# Side-chain replacements in a minibinder against copper-exporting P-type ATPase A

The target was copper-exporting P-type ATPase A from Clostridia, possibly a single domain of it.

Target sequence: METVAFNVPTLSCGACSDKIQENVKGIKGVTNSSVDLKSQQLKVEYNPSDISPEEIKNHISKMGYEVL

Starting binder: SLRALARAIGRLREQFRADPDSPKVVVRIMANLFNITQRADAVGGPGAERVIEAAHSLIRVIVRAIKKNPELARAVLAWQERMRRQN

Predicted starting complex, target first:
């Protein structure tokens, strides 16, 4: 298990946080997620055998989030 | 008020157009947009949703631009990290 952090500048409210976390947990290979709203950071726990950080970033981008 | 927040977004858009390559200006704009979305979210309702979407639209424009400029990207990332450490 590894962890990666993404900076997502549209993470600005609790509803936004809940929505992205639910969407990200649906990605195969992702085991957990958390958000720090103050820093607009999404942390993702994943299995590197199943998915790479770049693939996770691509899923997040397809959902309509800009990742810095 | 929601109208005041919407006008502030417009002013921030013009500030970005006037000075898109200044790290201090870009960080200030991003911080102000974050505060605007927090304040609109506290109000709630469809007017607030439109304000938040307008702010997010500008944030997306700025993020796409700063991805092309590593100095700006580093400045925004450093600001976000400072906010994380502040509490």
């Amino acid at each position: 298990m590894e962890t990666v952090a993404f900076n997502v500048p549209t993470l600005s409210c609790g509803a936004c946080s809940d929505k992205i976390q639910e969407n990200v947990k649906g990605i195969k290979g992702v085991t957990n997620s958390s958000v720090d709203l103050k820093s607009q950071q999404l942390k993702v726990e994943y299995n590197p055998s199943d998915i790479s950080p770049e693939e996770i970033k691509n899923h997040i981008s397809k959902m309509g989030y800009e990742v810095l | 008020s929601l109208r005041a927040l919407a006008r502030a977004i417009g002013r921030l858009r013009e500030q970005f157009r006037a000075d898109p390559d200044s790290p201090k200006v870009v960080v200030r704009i991003m911080a102000n947009l974050f505060n605007i979305t927090q304040r609109a979210d506290a109000v709630g309702g469809p007017g607030a949703e439109r304000v938040i979407e307008a702010a997010h639209s500008l944030i997306r424009v700025i993020v796409r631009a700063i991805k092309k400029n590593p100095e700006l990207a580093r400045a925004v990332l450093a600001w976000q990290e400072r906010m994380r450490r502040q509490n």

All structures and binding outcomes here were computed, and none was tested experimentally.

## Design 1: D41L

D41L, in the binder's second helix, left predicted binding about the same, so the starting design remained the template. Leucine lay against target C13 as aspartate had. Binder F34 and T37 lost their contacts with target S12, apparently at little net cost.

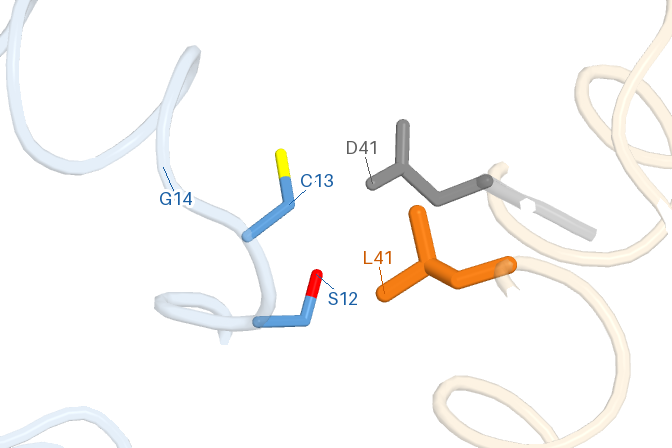
D41L, with the old side chain in gray, the new one in orange, and target S12, C13 and G14 in blue. These views use one predicted model apiece and draw its polar contacts as dashes; only those that persist from model to model count as bonds in the text.

## Design 2: Q80A

Q80A, in helix 4, was predicted to bind better and became the template. Glutamine had touched target N7 and S39 and hydrogen-bonded to Q40, whereas alanine reached only S39. The contacts did not explain why giving up these interactions helped.

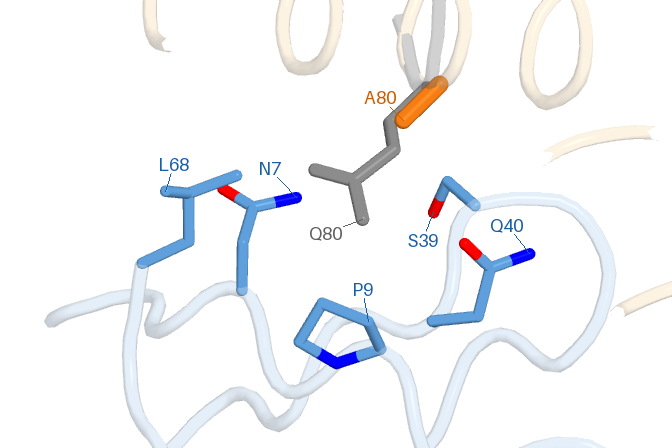
Q80A near target N7, S39 and Q40.

## Design 3: R84L

R84L, further along helix 4, brought a large predicted loss. Arginine had rested against target S39, but with leucine the binder could not be placed reliably on the target. A long, charged side chain may have suited this polar edge better than a hydrophobic one.

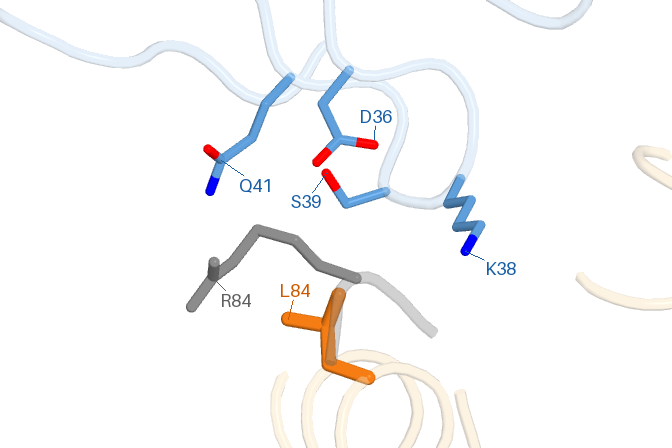
R84L overlaid on the template's pose, near target D36, K38 and S39.

## Design 4: I59L

With I59L in helix 3, the design was predicted to bind worse. Both side chains touched target P9 and T10. Since leucine differs from isoleucine only in where it branches, the loss may have reflected a poorer fit against the same surface.

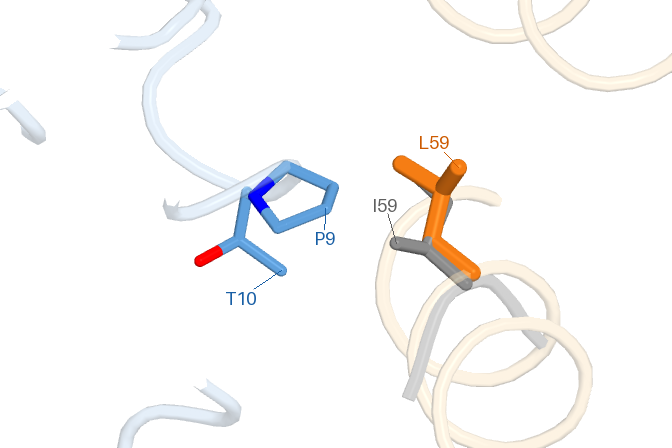
I59L beside target P9 and T10.

## Design 5: R84Y

R84Y was predicted to bind far worse, and the template kept its arginine. No dependable model of the complex emerged to show what became of the contact with target S39. Like leucine, tyrosine removed a positive charge and changed the side chain's shape, and either could have mattered.

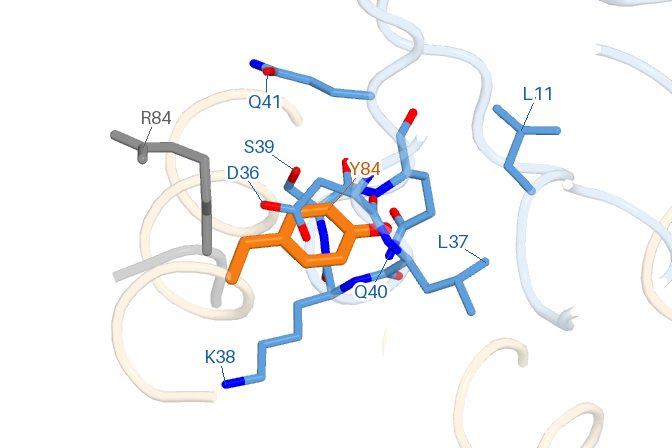
R84Y overlaid on the template's pose, with target D36, K38, S39 and Q40 among the residues shown.

## Design 6: F34K/V76F

F34K/V76F, in helices 2 and 4, gave a predicted gain, and both replacements joined Q80A in the template. Binder F34 had lain against target S12, L37 and Q40. Lysine instead hydrogen-bonded to the backbone of target L37 and K38 while touching K38 and Q40. At position 76, phenylalanine kept valine's contact with target L68 and also reached P9.

Binder T37 and H56 each gave up some interaction with target S12. An amine suits exposed backbone carbonyls, and a ring can cover more nonpolar surface than valine, but neither replacement could be credited alone.

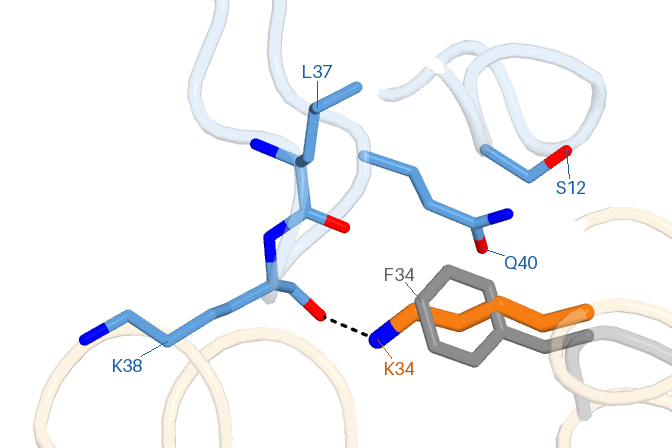
F34K near target S12, L37, K38 and Q40.

## Design 7: L77R

A predicted loss followed L77R in helix 4. Arginine turned leucine's nonpolar contact with target N7 into a hydrogen bond, and binder F76 and M83 picked up contacts with target N7 and S39, respectively. However, binder Q38 lost its bond to the target's S12 backbone, while I59 and R64 fitted less closely against target T10 and E66. These distant losses may have outweighed the local additions.

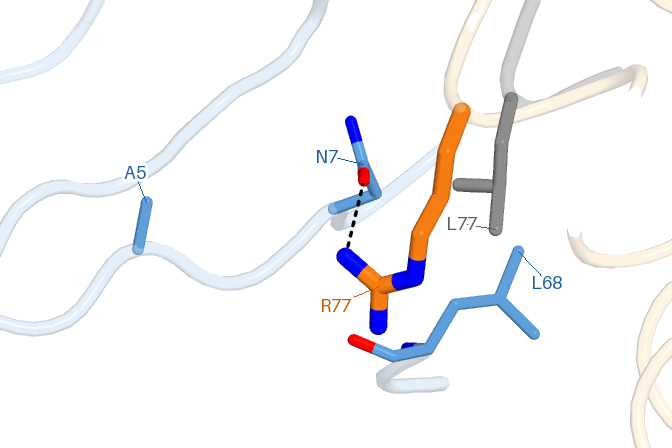
L77R beside target A5, N7 and L68.

## Design 8: K34R/R64Q

K34R/R64Q was predicted to bind worse and was dropped. Arginine at 34 reproduced lysine's contacts. In helix 3, glutamine at 64 offered target E66 a neutral hydrogen bond in place of a salt bridge. Binder I59 also lost target T10, and K67 lost its bond to the target's V67 backbone. Weaker charge pairing was a plausible cause, though the replacements were not tried separately.

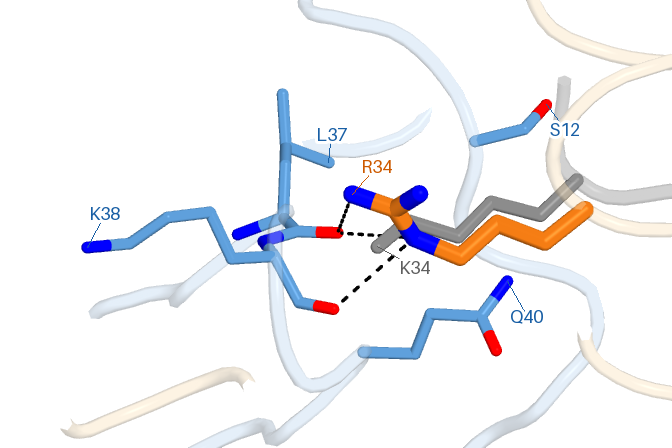
K34R near target L37, K38 and Q40.

## Design 9: A80Q

A80Q, restoring the original glutamine, produced a large predicted gain and became the template. Where alanine had merely touched target S39, glutamine hydrogen-bonded to N7, Q40 and the S39 backbone. Binder D41 gained bonds to the backbone of target G14 and A15, and T37 settled against target S12 again. Binder M30 lost target P9, and K34 kept its backbone bonds but no longer lay against target K38 and Q40.

The preference at position 80 had thus reversed since design 2. F34K/V76F had arrived in between, and may have seated the binder so that glutamine's amide met its partners better.

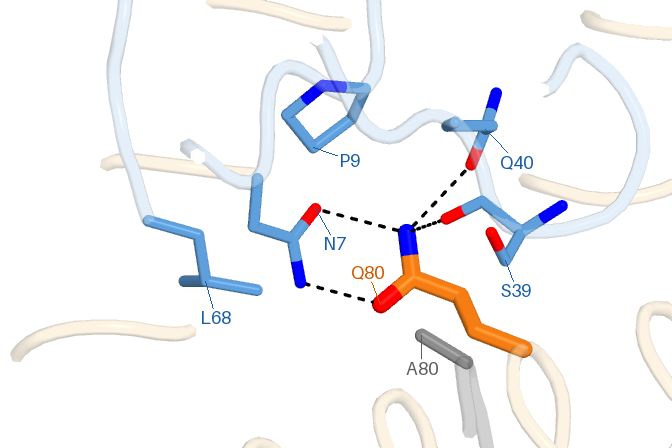
A80Q with target N7, S39 and Q40.

## Design 10: I66M

I66M, in helix 3, made no appreciable difference to predicted binding, and the template stayed as it was. Methionine met target L68 just as isoleucine had, suggesting that this hydrophobic contact tolerated some variation in shape.

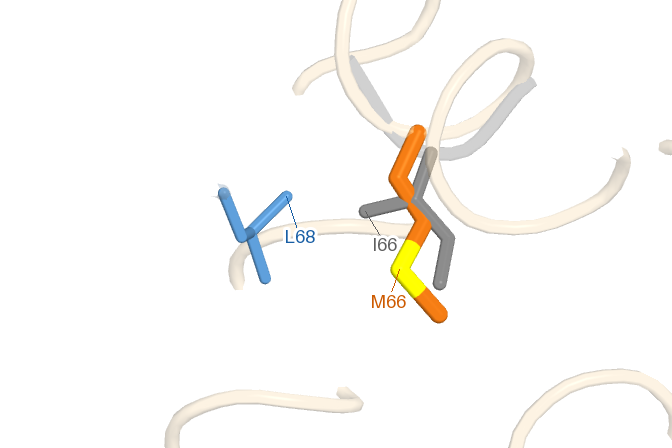
I66M beside target L68.

## Design 11: T37S/R84L

T37S/R84L came out as a predicted loss. In helix 2, serine kept the hydrogen bond to target S12 but, lacking threonine's methyl group, lost the close fit against it. Leucine at 84 still touched target S39, so it did not always prevent a stable model. Binder N87 gained a bond to target K38, while D41 lost its bond to target A15. Design 3 cast suspicion on R84L, but T37S could also have contributed.

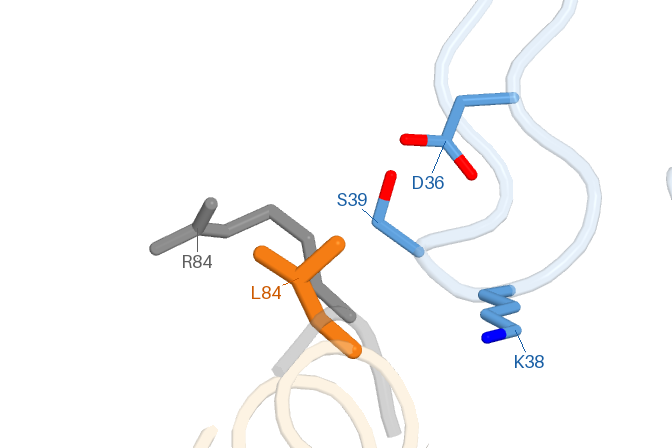
R84L near target D36, K38 and S39.

## Design 12: V63I/Q80E

The V63I/Q80E design was predicted to bind far worse. Isoleucine in helix 3 kept valine's contacts with target P9, E66 and L68, although neighboring binder I66 lost L68. Glutamate at 80 bonded only to target N7, losing Q40 and the S39 backbone, and binder D41 lost target A15.

Glutamate's carboxylate cannot donate hydrogen bonds as an amide does, and its charge is costly to bury. That could account for the result, but crowding by the larger I63 could not be excluded.

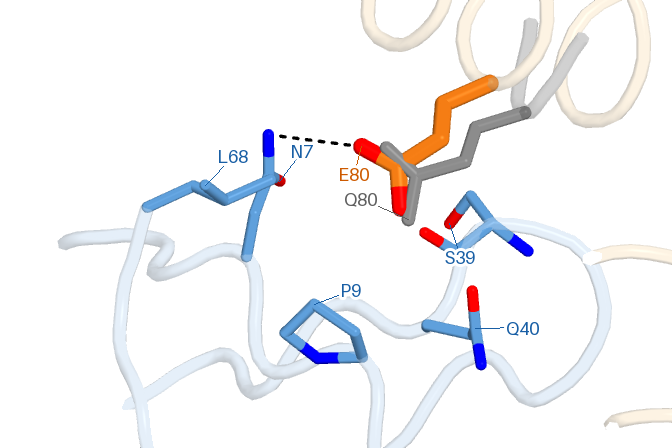
Q80E near target N7, S39 and Q40.

## Design 13: F76H

F76H caused a large predicted loss. Phenylalanine had spanned target P9 and L68, whereas histidine touched only P9, and binder Q80 lost its bond to the target's S39 backbone. The smaller, more polar ring probably covered this hydrophobic patch poorly.

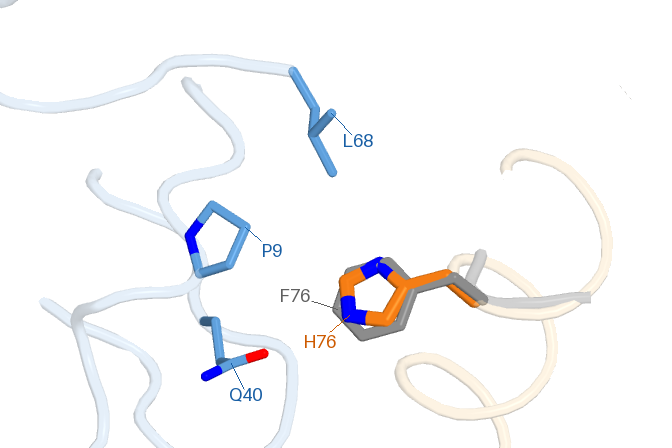
F76H with target P9, Q40 and L68.

## Design 14: K67N

K67N, in helix 3, was predicted to bind worse. Asparagine preserved the bond to the target's V67 backbone and the contact with L68, but not the salt bridge to E66. Binder T37 and H56 also lost interactions with target S12, as did D41 with target A15. As in design 8, the result suggested that positive charge beside target E66 was useful.

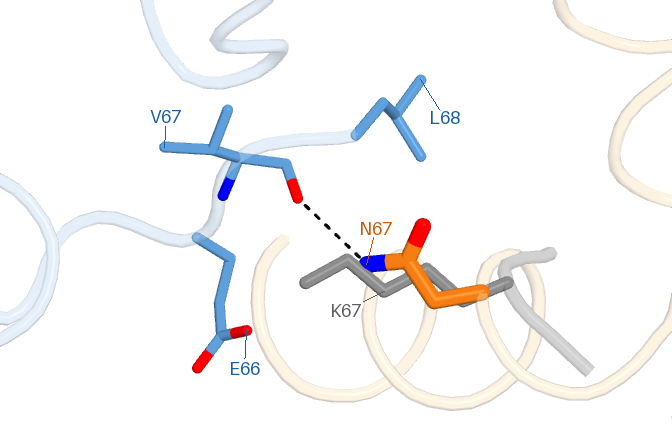
K67N beside target E66, V67 and L68.

## Design 15: T37K/R84K

For T37K/R84K, the predicted loss was large. Binder T37 had hydrogen-bonded to target S12 and R84 had touched target S39, but the new complex was too uncertain to assign contacts. Lysine may have been too long for position 37, or an inadequate substitute for arginine at 84 despite its matching charge.

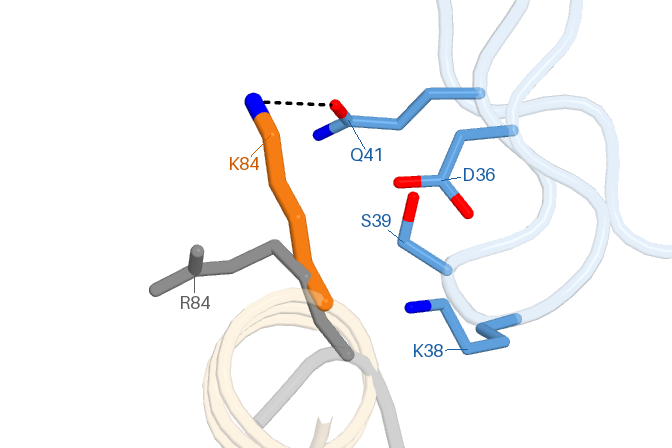
R84K overlaid on the template's pose, near target D36, K38 and S39.

## Design 16: A4G/F76N

A4G/F76N was predicted to bind far worse than the template. Position 4, in helix 1, made no lasting target contact with either residue. Asparagine at 76 only grazed target N7 and L68 and no longer reached P9. Binder M30 picked up P9 and K34 traded target S12 for Q40, while T37 and D41 lost interactions with target S12 and G14, respectively. Reduced hydrophobic cover would fit the F76H result, though glycine might also have destabilized helix 1.

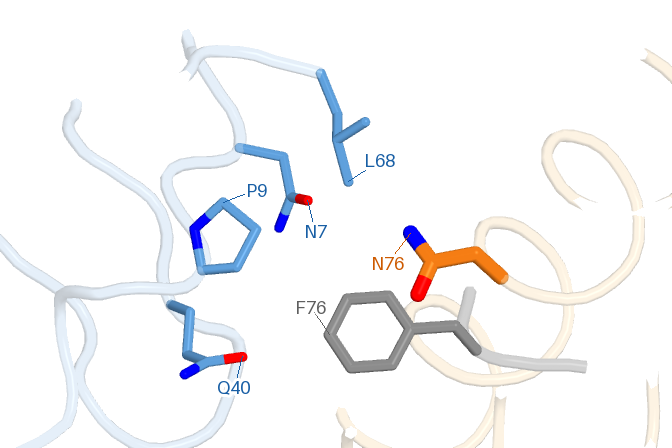
F76N near target N7, P9 and L68.

## The final design and what the predictions favored

The best was design 9, which differed from the start only by F34K/V76F. It was predicted to bind far better than the starting binder, with a confidently modeled interface.

Final sequence: SLRALARAIGRLREQFRADPDSPKVVVRIMANLKNITQRADAVGGPGAERVIEAAHSLIRVIVRAIKKNPELARAFLAWQERMRRQN

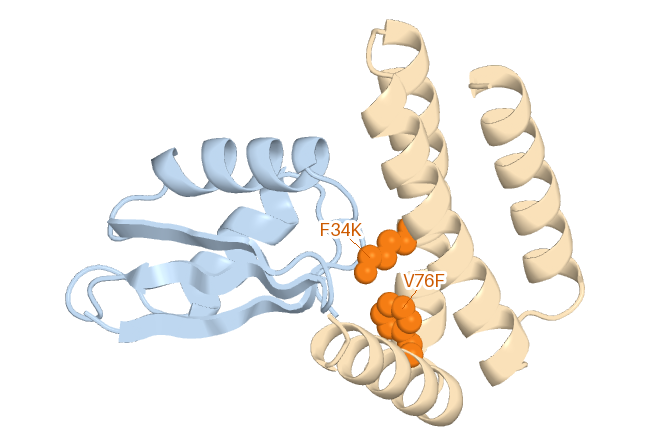
The final complex, with the target in pale blue, the binder in pale orange, and the side chains that differ from the start as orange spheres.

The predictions favored hydrophobic cover over target P9 and L68, supplied by a large nonpolar ring at binder position 76 together with I59, V63 and I66. Position 66 accepted methionine, but 59 preferred isoleucine to leucine. Beside that patch, target E66 was best matched by the positive charges of binder R64 and K67.

The target's loops called for hydrogen-bonding side chains. Binder K34 reached the backbone of target L37 and K38, while binder T37, Q38, D41 and H56 engaged the stretch from target T10 to C16, although leucine at 41 was tolerated in the starting design. Once K34 and F76 were present, the favored residue at 80 was glutamine, whose neutral amide linked target N7, S39 and Q40. Arginine remained the preferred residue at 84, despite its modest contact with target S39.

The predictions argued against smaller polar residues at 76, arginine at 77, removing positive charge near target E66, and replacing binder R84. Glutamate at 80 and replacements of T37 also looked unfavorable, though they were seen only alongside other changes.